Editing a minibinder against an isochorismatase-like protein

The starting design is a 64-residue minibinder of four helices, set against a mostly loop-lined surface of an isochorismatase-like domain-containing protein from Betaproteobacteria. Its opening loop and first helix meet one side of the site, and its second and third helices lie alongside. Every structure and binding outcome here is predicted by computation, not measured.

Target sequence: MDVHKAQANPQALLVIDLQAGAFDGVKCDPIDSGDRLLGRAAELLDAARAAGLPVLHVQHGEPQGVLVKGTPQWQLHPAVAPLPGEACVEKQAWSAFENTALDALLRGSGVRHLLVCGLQSEVCVTHTSQAALALGYEVTLASDAHGTWPDATSSADEIIARQNAALAAQGAQLQGTREIVALLSR

Starting binder sequence: MSKRISKRVKKIYKKYIRKFLKDGSLSDDEIVEKVKEKMYEEYGSYASTRGMEEIAKELLEELK

The two are predicted to dock like this:
């Protein structure tokens, strides 16, 4: 038995909903610390590509609001633009698994472990991570590479910290972007 | 509480609250629900579902 391969589940990077409308300030306020979030995601993308990991982009669409398909706001942000061969999964639900080909794509690539980044921390990132855990995937949430807006009572940072803790309690692993990059570079 | 959301967002809430108060036939609960529907129309998935009811109630009390 190849002990190393039996213990190291094949990984993919899942980039959730990093779309222009969250950053451009046109239809809504820009997400808090958006440049930092995009920078972290770009670091993860670079590392995943260099390591030969599958990269999957998720793109949310809705019939009204900010992310209407075909509008500039709906487009994936240029800082995280897909390369040829990277999958792009369109969704209309919070979980990227709901009514999409995501599970089939991951199974077809032999993936058992997801590295997760994107937005919103408490919405699509959380719901997708929970669905992945329920489907039997290992999940590593890039703890400093997901973001959101503040709500009525909480800052964006407070929400991010709360979701990190909640997902870890549900079985996700937490790693910072630099730790993930270092591990992928070995 | 309302300090954590922007002036832009507050203005949109207040616009709809004033509109529904002018109706005169709606209860506070009905106004809150209608305002939440309008915020989903404006922002889609970017609308905060956890904060919308609380924000709408607070701003409704302010404008009454």
């Amino acid at each position: 038995m190849d002990v190393h391969k039996a213990q190291a589940n094949p990984q993919a990077l899942l980039v959730i909903d990093l779309q222009a409308g969250a950053f451009d300030g046109v239809k809504c306020d820009p997400i808090d610390s958006g440049d930092r979030l995009l920078g972290r995601a770009a670091e993860l993308l670079d590392a995943a590509r260099a390591a030969g990991l599958p990269v999957l982009h998720v793109q949310h669409g809705e019939p009204q609001g900010v992310l209407v398909k075909g509008t500039p706001q709906w487009q994936l942000h240029p800082a995280v633009a897909p390369l040829p061969g990277e999958a792009c999964v369109e969704k209309q639900a919070w979980s990227a698994f709901e009514n999409t080909a995501l599970d089939a794509l991951l199974r077809g690539s032999g993936v058992r472990h997801l590295l997760v980044c994107g937005l919103q921390s408490e919405v699509c990132v959380t719901h997708t991570s929970q669905a992945a855990l329920a489907l039997g995937y290992e999940v590593t949430l890039a703890s400093d590479a997901h973001g959101t807006w503040p709500d009525a009572t909480s800052s964006a940072d407070e929400i991010i910290a709360r979701q990190n803790a909640a997902l870890a309690a549900q079985g996700a692993q937490l790693q910072g972007t630099r730790e993930i990059v270092a591990l992928l570079s070995r | 509480m309302s300090k954590r959301i922007s002036k832009r967002v507050k203005k949109i809430y207040k616009k709809y609250i004033r509109k529904f108060l002018k109706d005169g036939s709606l209860s506070d609960d009905e106004i809150v629900e209608k305002v939440k529907e309008k915020m989903y129309e404006e922002y889609g998935s970017y609308a905060s579902t956890r904060g919308m009811e609380e924000i709408a109630k607070e701003l409704l009390e302010e404008l009454k």

Each step edits the reference, meaning the best design so far.

The first step makes V9A, E41K, S45E and R50E. Binder V9 grazes target D29, E41 meets target Q64 and G65, S45 hydrogen-bonds to target E62 and Q120, and R50 sits near target R162. Keep or toss? Toss; predicted binding worsens sharply, with no reliable placement on the target. A glutamate beside target E62 may be repelled, though any of the edits could contribute.

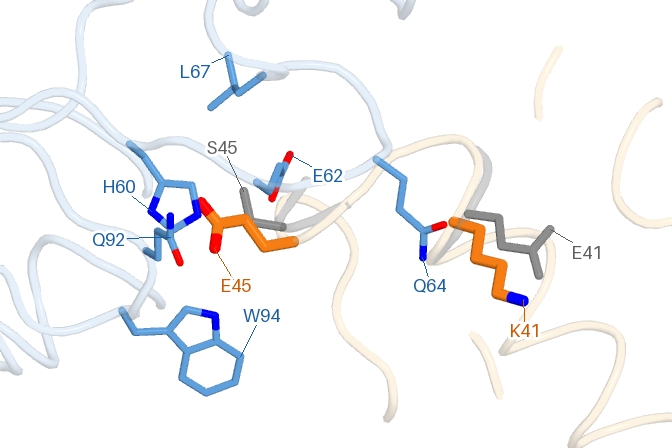
S45E and E41K laid onto the earlier pose near target H60, E62 and Q64, with old side chains gray, new ones orange and target residues blue. In every panel, a dashed line is a polar contact in that particular model; some don't hold up in repeat predictions, and the text doesn't count them.

Do M1N, R8K, E42Y and S48M make a better binder? Binder M1 rests on target A152, R8 hydrogen-bonds to the backbone of target G25 and V26, E42 brushes target G65 and V66, and S48 brushes target D151. No, the prediction is a worse one. N1 gains a backbone bond to target A152 and M48 reaches target W94, but K8 only skims target V26. Losing arginine's hydrogen bonds is a plausible cost.

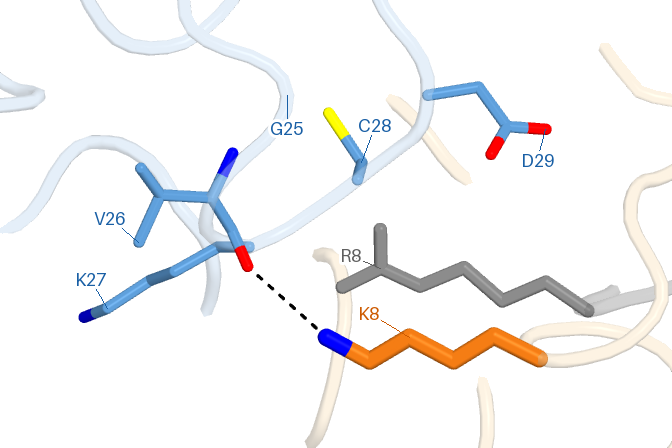
R8K beside target G25, V26 and C28.

Binder Y46, in the third helix, nestles among target A22, C28, V66, L67, L119 and W149. Does Y46V reduce affinity? Yes, predicted affinity drops steeply, and no trustworthy pose remains. Valine is hydrophobic but probably too short to fill this pocket.

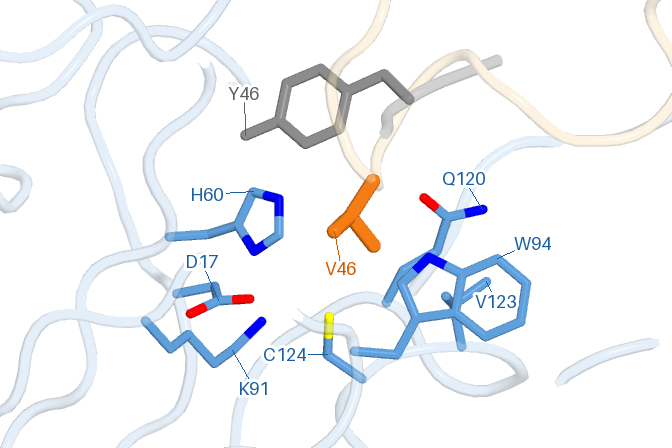
Y46V with target H60, W94 and Q120.

Next come R4P, S6T, E42L and E54R. Binder R4 lies along target A152 to S154, S6 hydrogen-bonds to target D29, E42 brushes target G65 and V66, and E54 has no lasting contact. Is affinity likely to be gained or lost? Lost, by a wide predicted margin, with no settled pose. Proline may distort the opening loop, but its effect is not isolated.

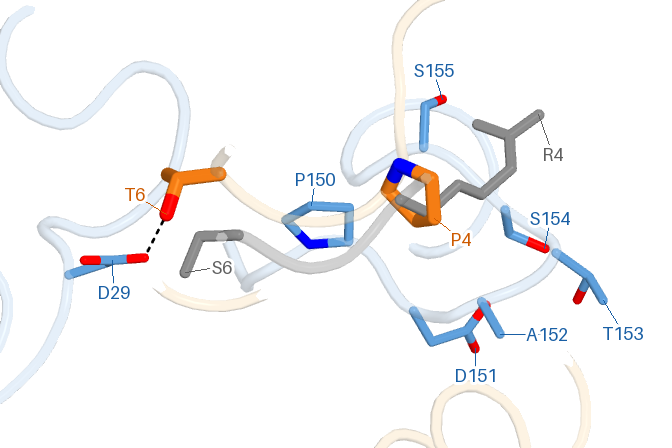
R4P and S6T near target D29 and P150 to S155.

What happens to affinity with Y40Q, E41H, S45K and E54S? Binder Y40 grazes target Q64, E41 lies against it, S45 bonds to target E62 and Q120, and E54 makes no steady contact. Predicted affinity plunges, and the placement is uncertain. Lysine might seem a match for target E62, yet both charges have now fared badly at 45, alongside other edits, hinting that small size matters there.

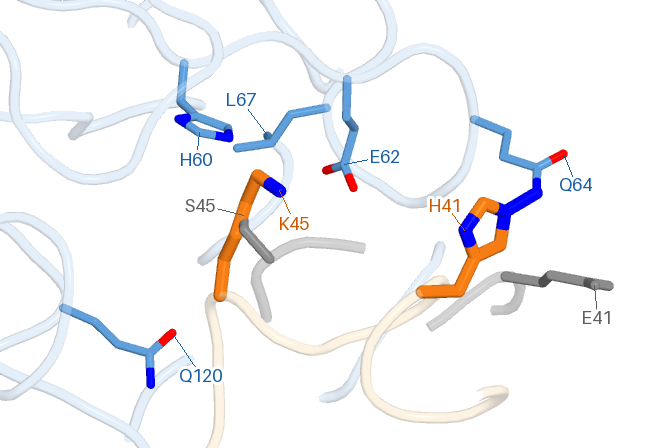
S45K and E41H near target H60, E62 and Q64.

How does a variant with R4K, R8K, K14R and Y46E bind? Binder R4 and R8 hydrogen-bond to the target's backbone, K14 has no steady partner, and Y46 fills the hydrophobic pocket. It is predicted to bind far more weakly than the reference, with no dependable pose. Burying a charge at 46 is a likely cause, perhaps compounded by replacing R8.

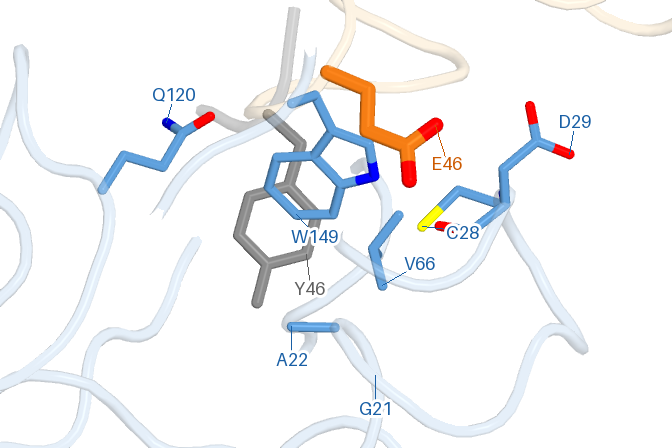
Y46E laid onto the earlier pose among target A22, C28, V66 and W149.

Y46K alone replaces the ring held between target V66, L119 and W149. Keep or toss? Toss; predicted binding is much worse, and the binder finds no clear seat. Lysine is long, but presumably its charged tip and flexible chain cannot stand in for a flat ring.

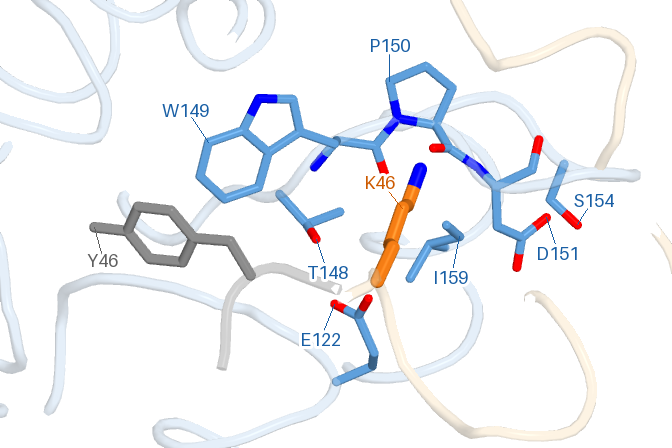
Y46K laid onto the earlier pose near target E122, W149 and D151.

Do R4K, S6F, R8K and K36F improve the binder? Binder R4 bonds to target T153, S6 to target D29, and R8 to target G25 and V26, while K36 has no regular contact. No, it is predicted to be far worse, without a credible pose. The lysines preserve charge, but several hydrogen bonds are put at risk together, which may be the trouble.

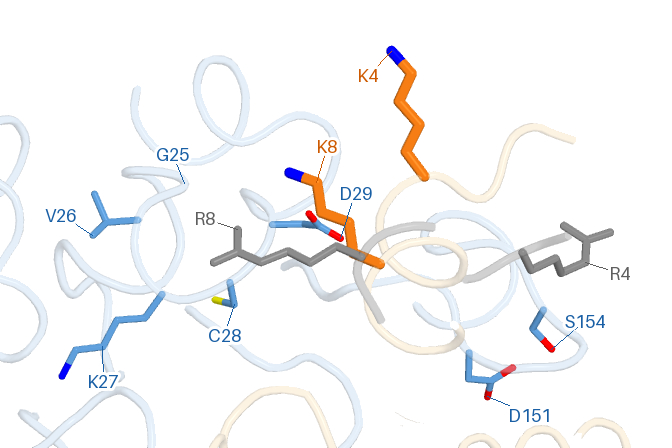
R4K and R8K laid onto the earlier pose near target G25, V26 and S154.

Does Y46D, replacing the ring that touches target L67, L119 and W149, reduce affinity? Yes, computed affinity falls heavily, and no pose is convincing. Aspartate is both short and charged, so it probably leaves the pocket empty while being costly to bury.

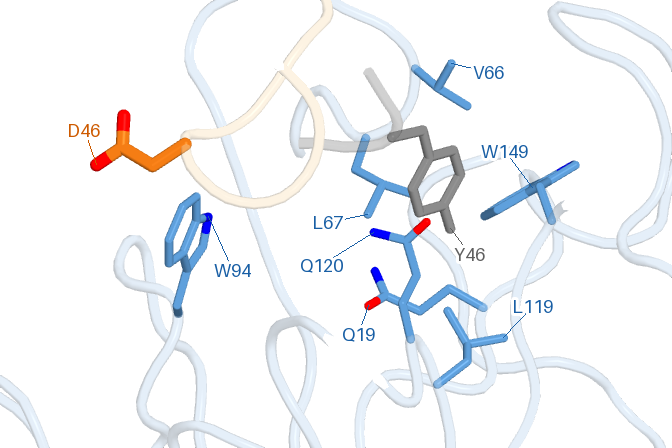
Y46D laid onto the earlier pose near target V66, L67, L119 and W149.

In the opening loop, binder R4 rests on target A152 to S154 and hydrogen-bonds to the backbone of T153. Is R4F likely to gain or lose affinity? It is predicted to gain, and becomes the reference. F4 spreads across target P150, T153, S154 and S155, while binder I5 now meets target D151. Rings often sit well against proline, and that packing seems to outweigh the lost bond.

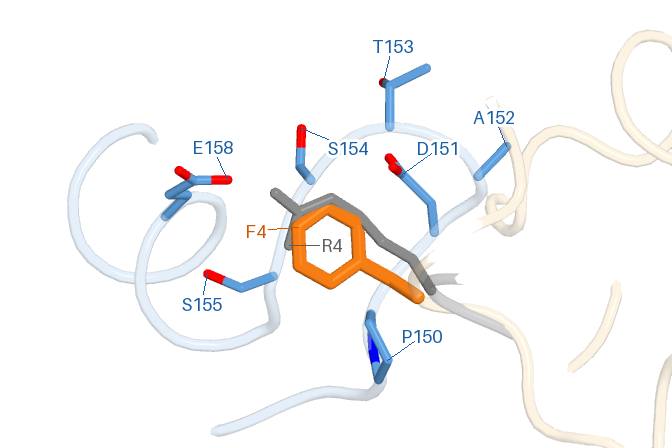
R4F against target P150, T153, S154 and S155.

What happens when Y43F, R50F, M52R and E54D are added? Binder Y43 leans on target C28, R50 now meets target W149 and A152, M52 has no steady contact, and E54 skims target A152. Predicted affinity rises, and all four edits carry forward. F43 keeps target C28, F50 touches both C28 and W149, R52 approaches target D151, and D54 still skims A152. Binder K3 gains a backbone bond to target A152, and S48 and T49 bond to target Q120. Better hydrophobic cover may help, though the credit cannot be divided.

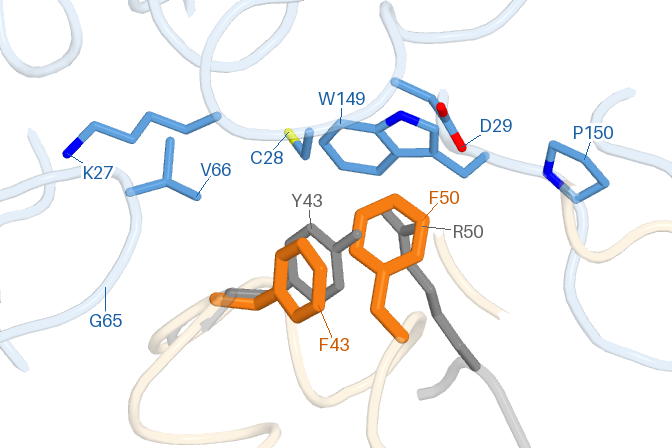
Y43F and R50F near target C28 and W149.

How does the F4Q, E42A, F43T and S45T variant compare? Binder F4 covers target P150, E42 brushes target G65 and V66, F43 touches target C28, and S45 meets target H60 and E62. It is predicted to bind far more weakly than the reference, with its position unresolved. Trading two rings for polar groups probably gives up useful packing.

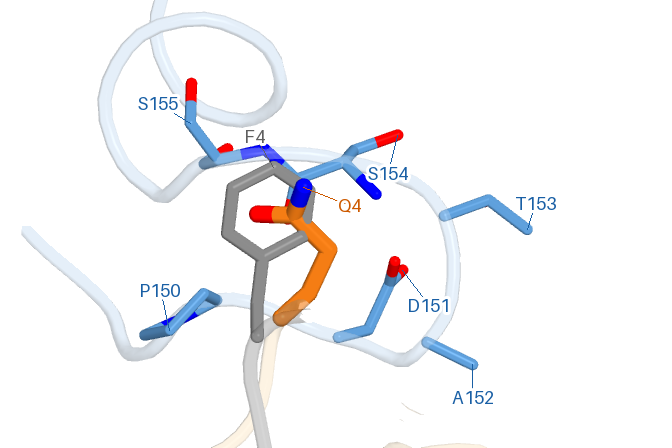
F4Q beside target P150 to S155.

I5D, E42A, Y46W and F50M: keep or toss? Binder I5 lies on target D151 and A152, E42 grazes target V66, Y46 occupies the pocket, and F50 touches target C28 and W149. Toss; predicted binding deteriorates greatly, leaving no reliable pose. An aspartate beside target D151 could be repelled, and tryptophan may crowd the pocket.

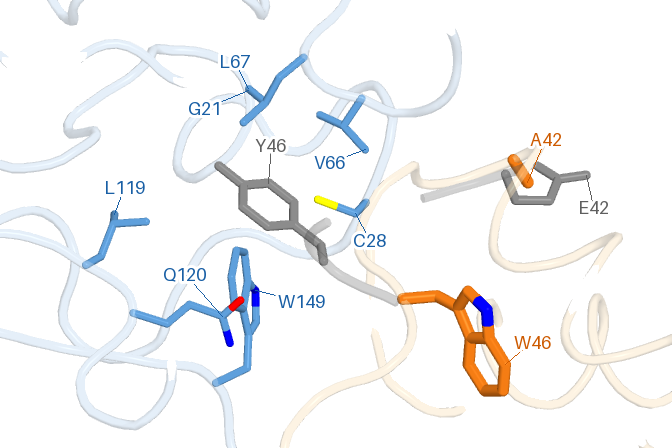
Y46W and E42A laid onto the earlier pose near target V66, L67 and W149.

Do Y40E, F43R, Y46F and R52E make a better binder? Binder Y40 skims target Q64 and G65, F43 rests on target C28, Y46 sits in the pocket, and R52 grazes target D151. No, a much worse one is predicted, with no firm placement. Charge against target C28 or an acid near target D151 could be responsible; this step cannot judge Y46F separately.

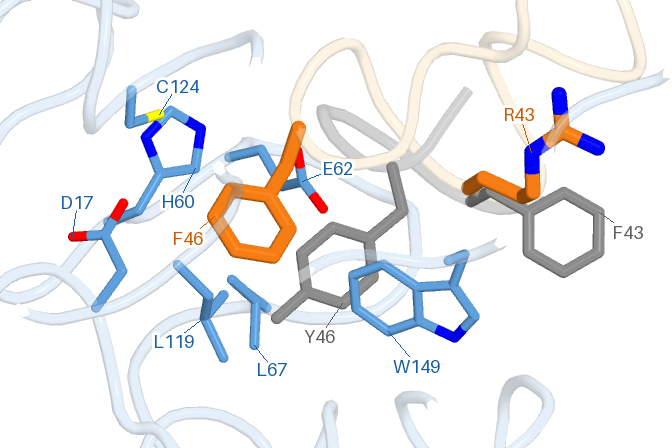
Y46F and F43R with target H60, L67, L119 and W149.

Do Y13M, K19E, E42L and Y46F reduce affinity? Binder Y13 and K19 have no steady target contact, E42 brushes target G65 and V66, and Y46 holds the pocket. No, predicted affinity increases, and this becomes the reference. F46 keeps the pocket contacts and adds target L119 and Q120, while M13, E19 and L42 touch little or nothing. Binder S45 and S48 now engage target W94, and T49 bonds to target E122, though a few contacts go, including F50 with target C28. Dropping the hydroxyl may seat the ring better. That is unproven, but the previous loss now points toward the edits accompanying Y46F.

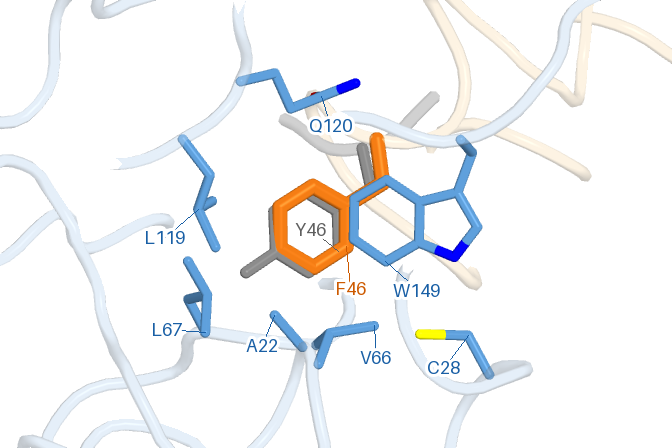
Y46F among target A22, C28, V66, L67, L119, Q120 and W149.

Are F4N, R8V, F46W and S48V likely to gain or lose affinity? Binder F4 covers target P150 and T153 to S155, R8 bonds to target G25 and V26, F46 fills the pocket, and S48 touches target W94. A large loss is predicted. N4 keeps target P150 and bonds to the target's backbone, and V48 keeps W94, but V8 loses steady contact. W46 reaches target G21 while giving up L119 and Q120. The missing arginine and a differently seated ring are both plausible causes.

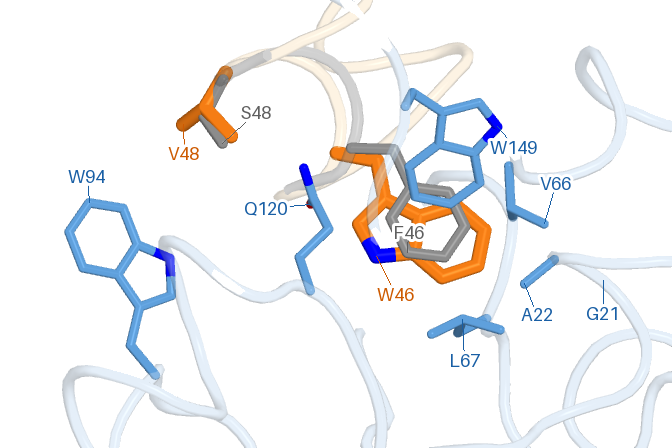
F46W and S48V near target G21, V66, W94 and W149.

What happens with F4Y, R8M, Y40M and F43G? Binder F4 lies on target P150, R8 grips the loop from target G25 to D29, Y40 grazes target G65, and F43 touches target C28. Predicted affinity falls a long way, with no well-defined pose. Methionine cannot make arginine's side-chain bonds and glycine removes a ring, so the milder F4Y need not be at fault.

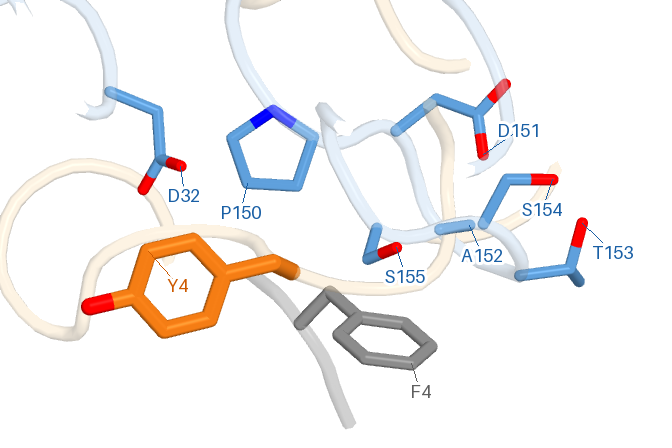
F4Y laid onto the earlier pose beside target P150 to S155.

How does a variant with R8L, E41Y, F46K and S48H bind? Binder R8 bonds to target G25 and V26, E41 meets target Q64 and G65, F46 fills the pocket, and S48 touches target W94. It is predicted to bind far more weakly than the reference, with no dependable placement. Lysine at 46 already fares badly alone, so it may be explanation enough.

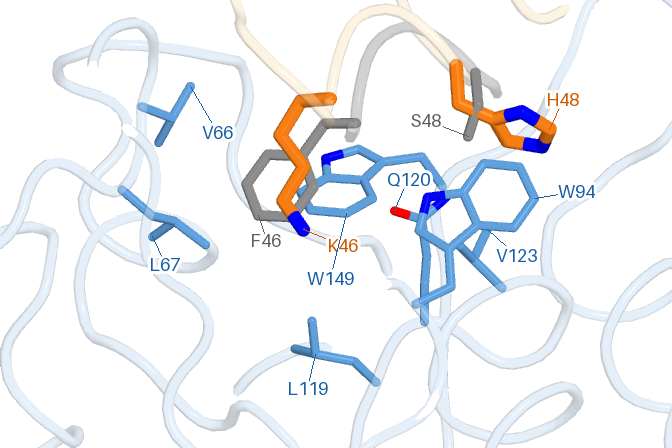
F46K and S48H near target W94, L119 and W149.

The best design overall carries R4F, Y13M, K19E, E42L, Y43F, Y46F, R50F, M52R and E54D. It is predicted to bind far better than the start, with a confidently modelled interface.

Final binder sequence: MSKFISKRVKKIMKKYIREFLKDGSLSDDEIVEKVKEKMYELFGSFASTFGREDIAKELLEELK

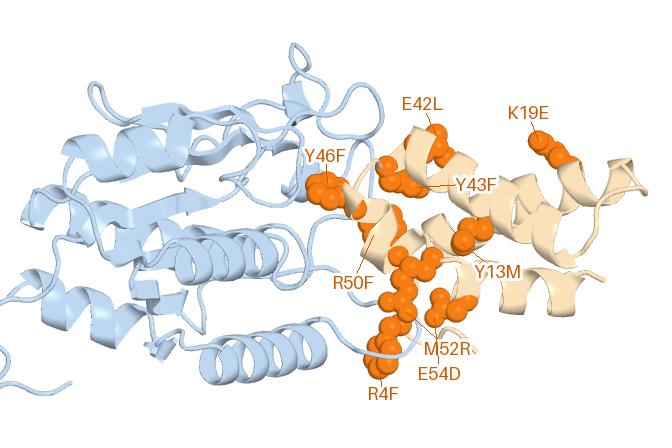
The final complex, with the target pale blue, the binder pale orange and side chains that differ from the start as orange spheres.

So what does this target want? Above all, the predictions favor phenylalanine or tyrosine at binder position 46, in the pocket lined by target A22, C28, V66, L67, L119 and W149. Small or charged replacements fare badly on their own, and tryptophan appears only in losing combinations. Phenylalanine at 4, against target P150 and T153 to S155, is the one gain traced to a single edit. Phenylalanines at 43 and 50, against target C28 and W149 respectively, have support only as part of a group.

Around these rings, the predictions favor keeping R8 for the backbone of target G25 and V26, and a small serine at 45 for target E62 and W94. Every variant replacing either does worse, though always with other edits. In the final model, binder S6 bonds to target D29, E41 meets target Q64 and G65, T49 bonds to target Q120 and E122, and R52 forms a salt bridge with target D151. The predictions argue against charge in the pocket and against stripping away the rings, and more tentatively against acids facing target E62 or D151.